# A helical minibinder against cytochrome c

The target is cytochrome c from Alphaproteobacteria, possibly a single domain: MTTYKAIFSGLALLGLAACSDNFESADATNNAAVADGKILYNEHCASCHGEDLKGEPNWRVANEDGTLPAPPQDDSGHTWHHPDTLLFNYTKGGGASIAPEGFKSNMPGFKDTLSDSDIWATLSYIKSRWSIASQARQARMNKTP

The starting design is a 72-residue minibinder: MSLRELYRRVEEIRKEVAQIMLEVHVQIGKRKMSKANIRRLGELRMAHYAVDEGLDDIQDIILDLIEEEARR

Computed backbone of the complex, before any changes:
Amino acid sequence: MTTYKAIFSGLALLGLAACSDNFESADATNNAAVADGKILYNEHCASCHGEDLKGEPNWRVANEDGTLPAPPQDDSGHTWHHPDTLLFNYTKGGGASIAPEGFKSNMPGFKDTLSDSDIWATLSYIKSRWSIASQARQARMNKTP
Amino acid sequence: MSLRELYRRVEEIRKEVAQIMLEVHVQIGKRKMSKANIRRLGELRMAHYAVDEGLDDIQDIILDLIEEEARR
């Protein structure tokens, strides 16, 4: 269950000790983010990108209307070639939001469906599916000077 | 030119290539979606991926050098 930011003064540990999670980064080592992200991915992403993150069948071939099928999001795709900020903005705004006029994209924006925290959780899950080498490479990109 | 500036110049090239790829996609999309044009769109995607991989490799080398200098 995804909750909002934890508000602890360090005093109360009683009842349902819900830490409100407000994820603010894509972090494959954050188990809470990865767990929430897996649920969100399966609900919102897997219908196009696949439960196995392998993309649509024959994703290398364009659709008859000139749009592109959903590509893989695991190591076999290109998601790990982009910094976190691009991935976040692309997910929030959708494929057309970063493209020139006239570009048609089947990737919707999720700004009205997923909170920012949900988007970070989803990206944390996707990252957790990458090899350690890919994670390390992408992490260096996020530290761009 | 510094290593950090070289890194930033590779990012500028990446942005230009991405822009070119998207504009070529739009140009193909203005035409009939013949078998040839459908094939071109797929090839364009894969060519863009290959360019990104090459740029990543260049930047990995630059970052390695920056990190070595920071250890001094």

The site consists largely of target loops, around Trp59 to Pro71 and Ala99 to Phe103, together with helical segments bearing His78, His81, Arg137 and Arg140. The binder covers it with two helices and their connecting loop. All structures and binding effects described here are computed, not measured.

Each mutant is compared with the template, the best design so far, and its mutations are carried forward only if it replaces that template.

## The second helix and its neighbours

M46I alters a second-helix methionine resting against target Trp59 and Arg60. The predicted effect is neutral. Isoleucine only grazes Arg60, suggesting that the methionine's packing is dispensable.

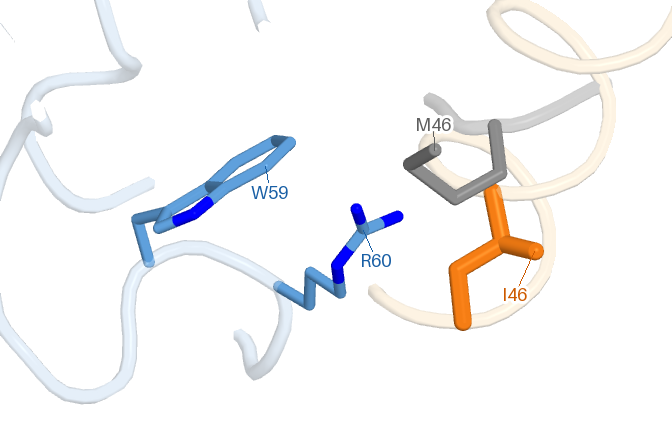
M46I beside target Trp59 and Arg60, with the old side chain gray, the new one orange and target residues blue. Each close-up shows one of several predicted models, with close polar atoms joined by dashes; a bond that most other predictions lack is treated as absent in the text.

R45K and D60G are made together. Binder Arg45 hydrogen-bonds to the target backbone at Trp59 and Pro69 and lies against Trp59, Leu68 and Pro71, while binder Asp60 forms salt bridges with target Arg137 and Arg140. The mutant underperforms in silico. Lysine keeps the charge but touches only Leu68, and glycine cannot form salt bridges; either loss could be responsible.

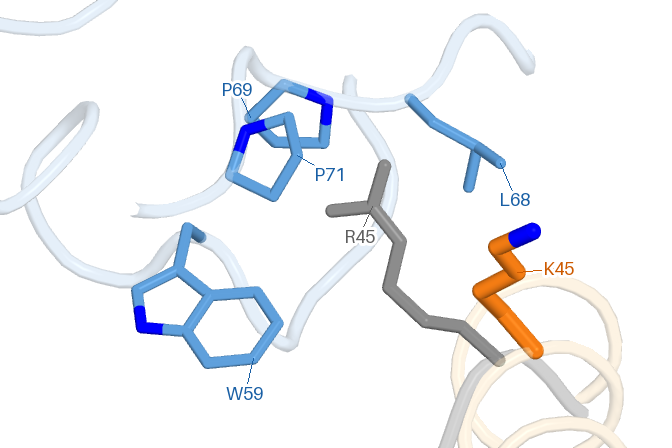
R45K with target Trp59, Leu68, Pro69 and Pro71.

R45F alone exchanges that backbone-bonding arginine for an aromatic residue. Predicted binding is much weaker. Phenylalanine still meets target Trp59 and Leu68, but its ring cannot donate the hydrogen bonds, which implies that packing is insufficient here.

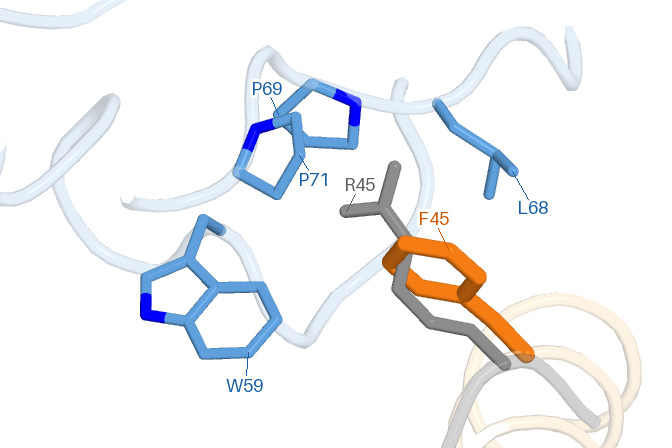
R45F with target Trp59, Leu68, Pro69 and Pro71.

L63P replaces a leucine touching target Arg140, late in the second helix. Predicted binding is essentially unchanged. Although proline generally strains helices, it keeps this contact, and the loss of binder Asp64's salt bridge to Arg140 appears tolerable.

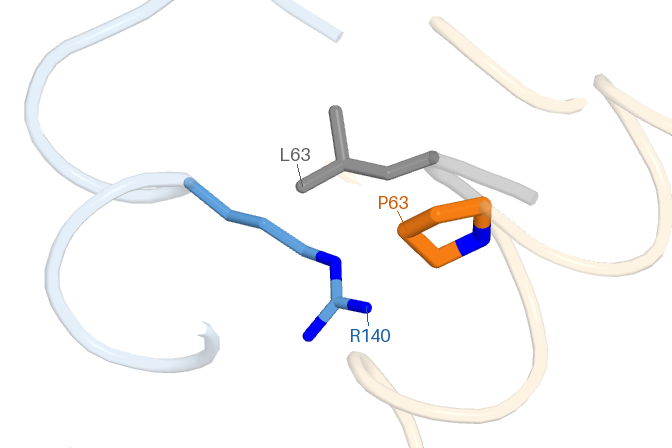
L63P beside target Arg140.

L41W, at a leucine contacting target Ala62 and Gly66, is combined with R45N, at the arginine bonded to the same loop. The predicted effect is negative. Tryptophan adds contact with target Asp65, whereas asparagine retains only Leu68. The missing arginine bonds are a plausible cause, though the mutations are not separated.

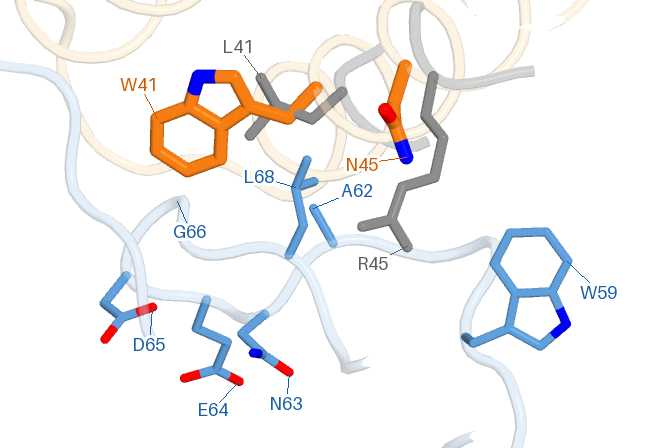
L41W and R45N with target Trp59, Ala62 to Gly66, and Leu68.

L22V shortens a first-helix leucine lying against target Ala99, Pro100 and Phe103, while L41K places a charge beside target Ala62 and Gly66. This pair underperforms by a wide margin in silico. No reliable bound arrangement emerges, so disruption of both nonpolar patches is only a conjecture.

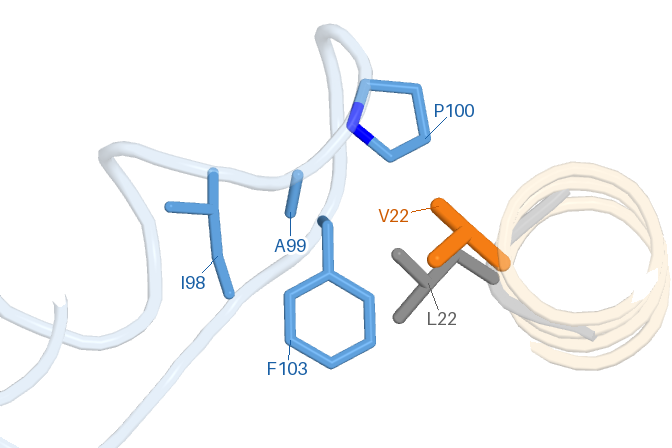
L22V, superimposed on the template's pose, with target Ile98, Ala99, Pro100 and Phe103.

M33R changes the connecting-loop methionine that covers target Glu64, Asp65 and Gly66. The mutant matches the template in silico. Arginine hydrogen-bonds to the Asp65 backbone but approaches the positive target Lys104, so attraction and repulsion may cancel.

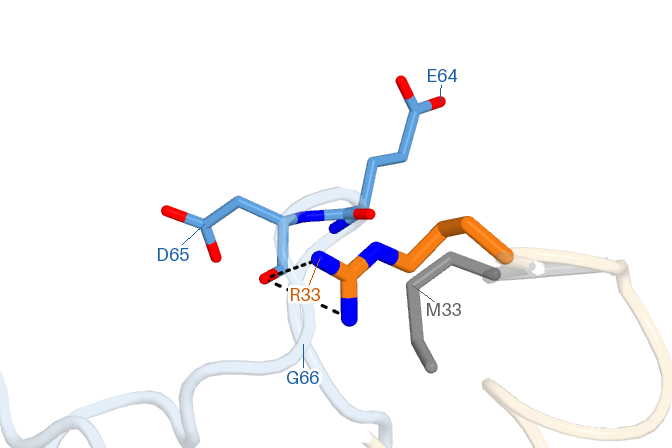
M33R with target Glu64, Asp65 and Gly66.

R45I puts a branched hydrocarbon in place of the arginine spanning target Trp59 and Pro69. The predicted effect is strongly negative. Isoleucine reaches only target Leu68, and binder Met46 loses Trp59, consistent with a need for both length and hydrogen-bond donors.

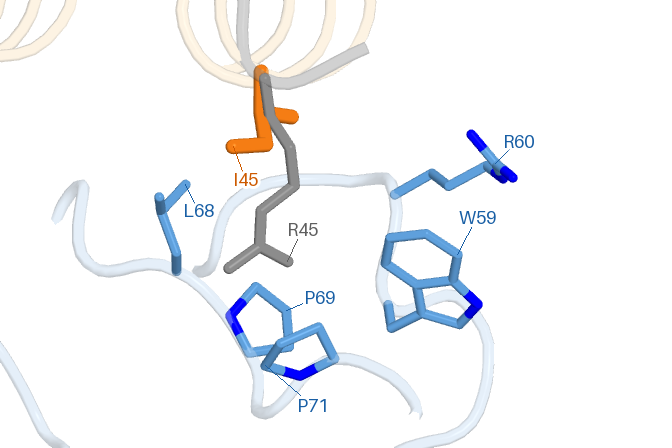
R45I with target Trp59, Arg60, Leu68, Pro69 and Pro71.

R45E reverses the charge of the same loop-binding arginine, and Y49I replaces a tyrosine against target Trp59 and His78. Predicted binding is weaker. Isoleucine preserves the tyrosine's partners while glutamate keeps only target Leu68, making position 45 the likelier cause.

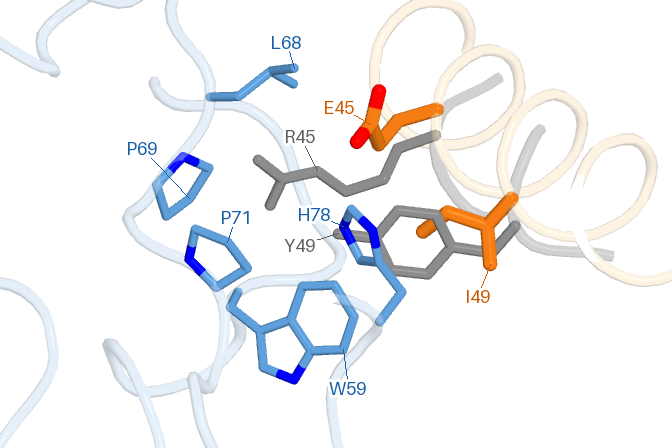
R45E and Y49I with target Trp59, Leu68, Pro69, Pro71 and His78.

## The first helix and the target's histidines

G29Q adds a side chain to a first-helix position with no persistent target contact. The mutant outperforms the template in silico and replaces it. Glutamine hydrogen-bonds to the backbone of target Gly66, probably because its amide can span a gap that glycine leaves open.

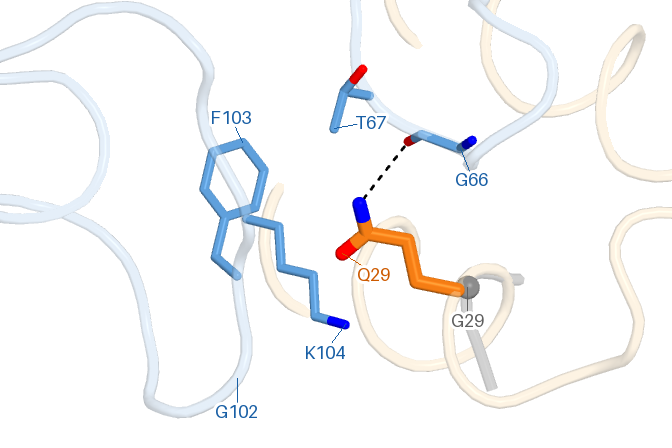
G29Q with target Gly66, Thr67, Gly102, Phe103 and Lys104.

H25L removes a histidine that also bonds to the target's Gly66 backbone and touches Leu68 and Phe103. Predicted binding holds steady. Leucine preserves the nonpolar contacts without the hydrogen bond, suggesting that packing suffices here, at least with binder Gln29 present.

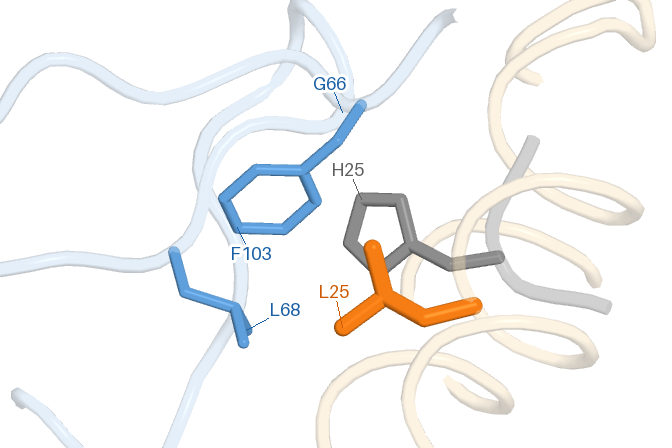
H25L with target Gly66, Leu68 and Phe103.

H48Y enlarges a second-helix residue that has no stable partner on the target. The predicted effect is positive, and Tyr48 joins the template. Tyrosine only brushes target His78 and His82, so the benefit may be indirect: binder Arg14 gains a hydrogen bond to the backbone of target His81, and binder Asp56 a salt bridge to target Arg137. Other contacts lapse, including binder Arg45's bond to target Trp59, leaving the explanation uncertain.

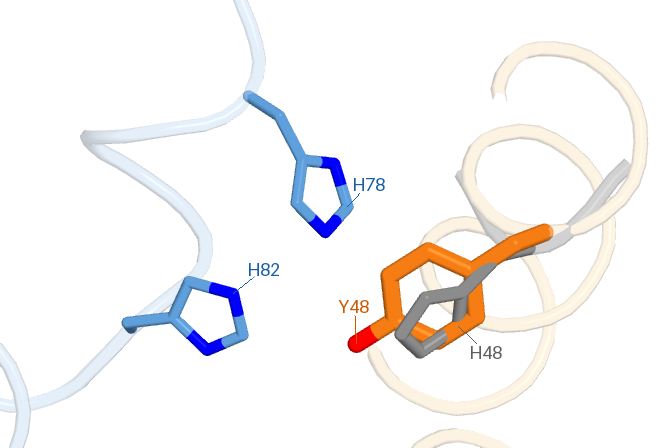
H48Y beside target His78 and His82.

## The target loops around Pro100 and Gly66

E23M removes the charge from a first-helix residue resting on target Pro100. The computed outcome is neutral. Methionine keeps that contact, so the proline ring seems to need only a surface to lie against.

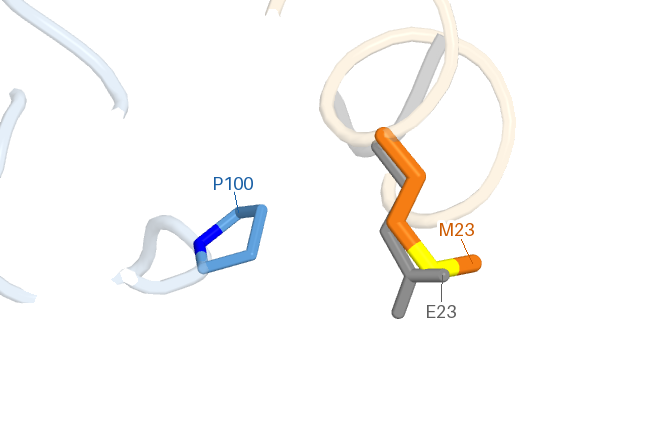
E23M beside target Pro100.

L22F introduces a ring where leucine meets target Ala99, Pro100 and Phe103. Mutant and template perform alike in silico. Phenylalanine additionally reaches target Ile98, but the wider nonpolar contact brings no evident advantage.

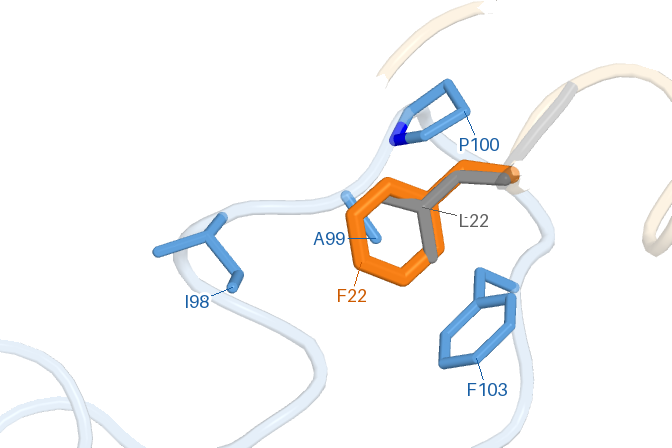
L22F with target Ile98, Ala99, Pro100 and Phe103.

E11K reverses a first-helix charge that lacks steady target contact, and V26A trims a valine touching target Phe103. Predicted binding is stronger, and both mutations enter the template. Lysine lightly contacts target Thr144 and Pro145, while alanine fits against Pro100 and Phe103. Binder Gln29 now lies against target Phe103 and Lys104, and binder Leu22 trades Pro100 and Phe103 for Ile98. The smaller alanine may let this loop settle differently, although neither mutation is tested alone.

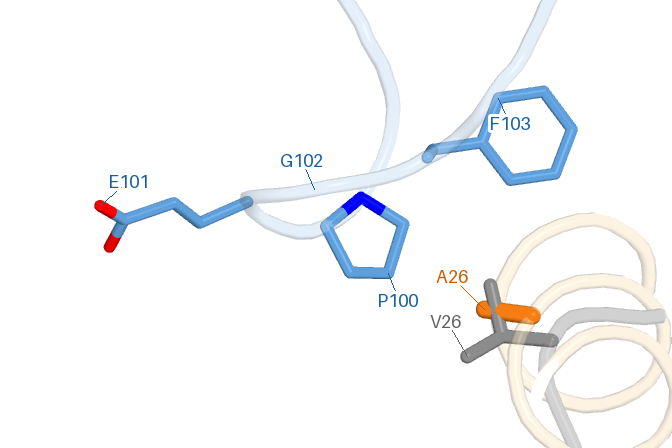
V26A with target Pro100, Glu101, Gly102 and Phe103.

Q29S shortens the glutamine, now bonded to the target backbone at Gly66 and Lys104, and M33P replaces the methionine over target Glu64 to Gly66. Together they underperform in silico. Serine scarcely reaches target Gly66 and Gly102, and proline makes no lasting contact. Lost reach at either position could explain this, as could a stiffer binder loop.

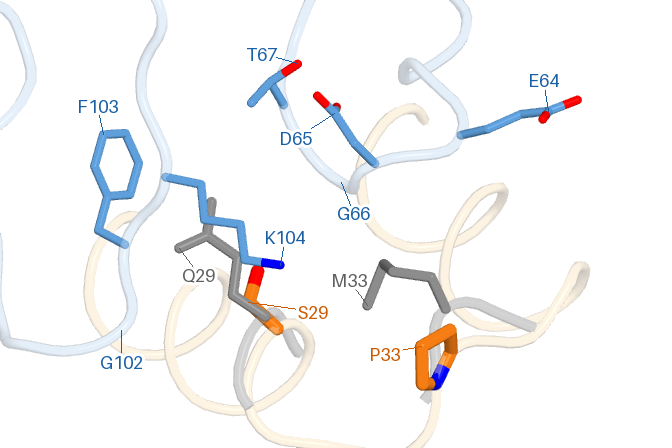
Q29S and M33P with target Glu64 to Thr67 and Gly102 to Lys104.

L22F recurs on the present template, where leucine touches target Ile98 and Ala99. The predicted effect is again neutral. The ring restores contact with target Phe103, yet either large hydrophobic residue appears adequate.

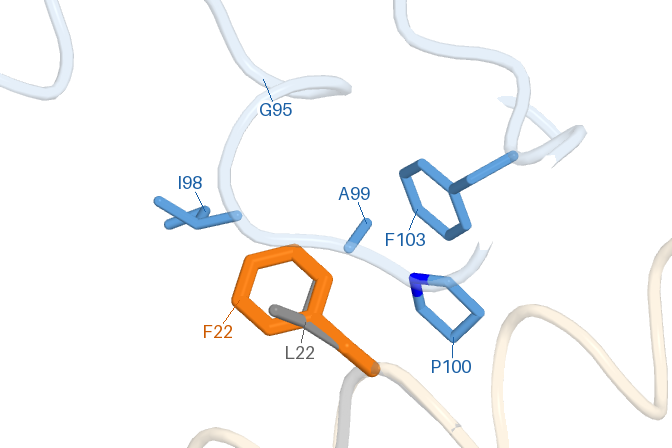
L22F with target Gly95, Ile98, Ala99, Pro100 and Phe103.

R45L substitutes leucine for the arginine bonded to the target backbone at Trp59 and Pro69. Binding is predicted to be weaker. Leucine contacts only target Leu68, and binder Asp52 loses its hydrogen bond to target His78. As with the other replacements, the absent guanidinium group is the likely reason.

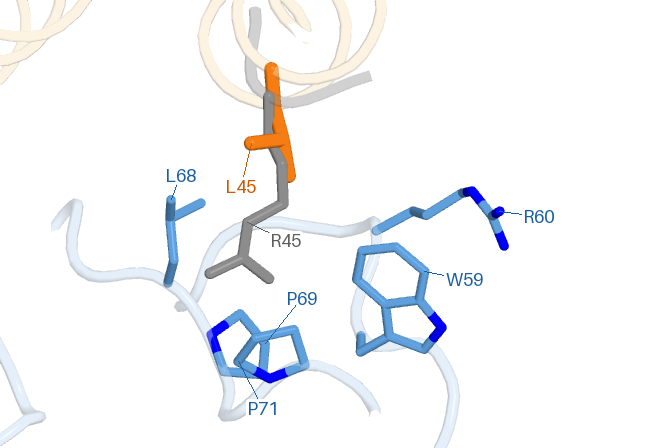
R45L with target Trp59, Arg60, Leu68, Pro69 and Pro71.

## The interface as a whole

The best design carries E11K, V26A, G29Q and H48Y, has a confidently modelled interface, and far outperforms the starting design in silico: MSLRELYRRVKEIRKEVAQIMLEVHAQIQKRKMSKANIRRLGELRMAYYAVDEGLDDIQDIILDLIEEEARR

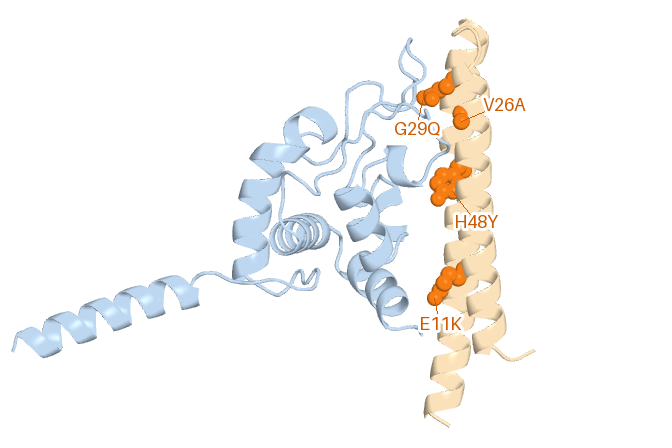
The final complex, with the target pale blue, the binder pale orange and side chains that differ from the start as orange spheres.

The predictions most clearly favor arginine at binder position 45, where a long side chain can lie across target Trp59, Leu68 and Pro71 while donating hydrogen bonds to the backbone. Every mutant lacking it underperforms in silico. They also favor glutamine at 29 to reach the target backbone at Gly66, tyrosine at 48, and alanine at 26 together with lysine at 11.

In the models, nonpolar binder residues Leu22, Ile38 and Leu41 cover the target loops, and acidic residues from Asp52 to Glu67 meet the target's histidines and arginines, although their individual contributions are mostly untested. Binder positions 23, 25, 33, 46 and 63 each tolerate a substitution, and position 22 accepts phenylalanine. The predictions argue against replacing Arg45, shortening Gln29 while placing proline at 33, or shrinking Leu22 while introducing lysine at 41.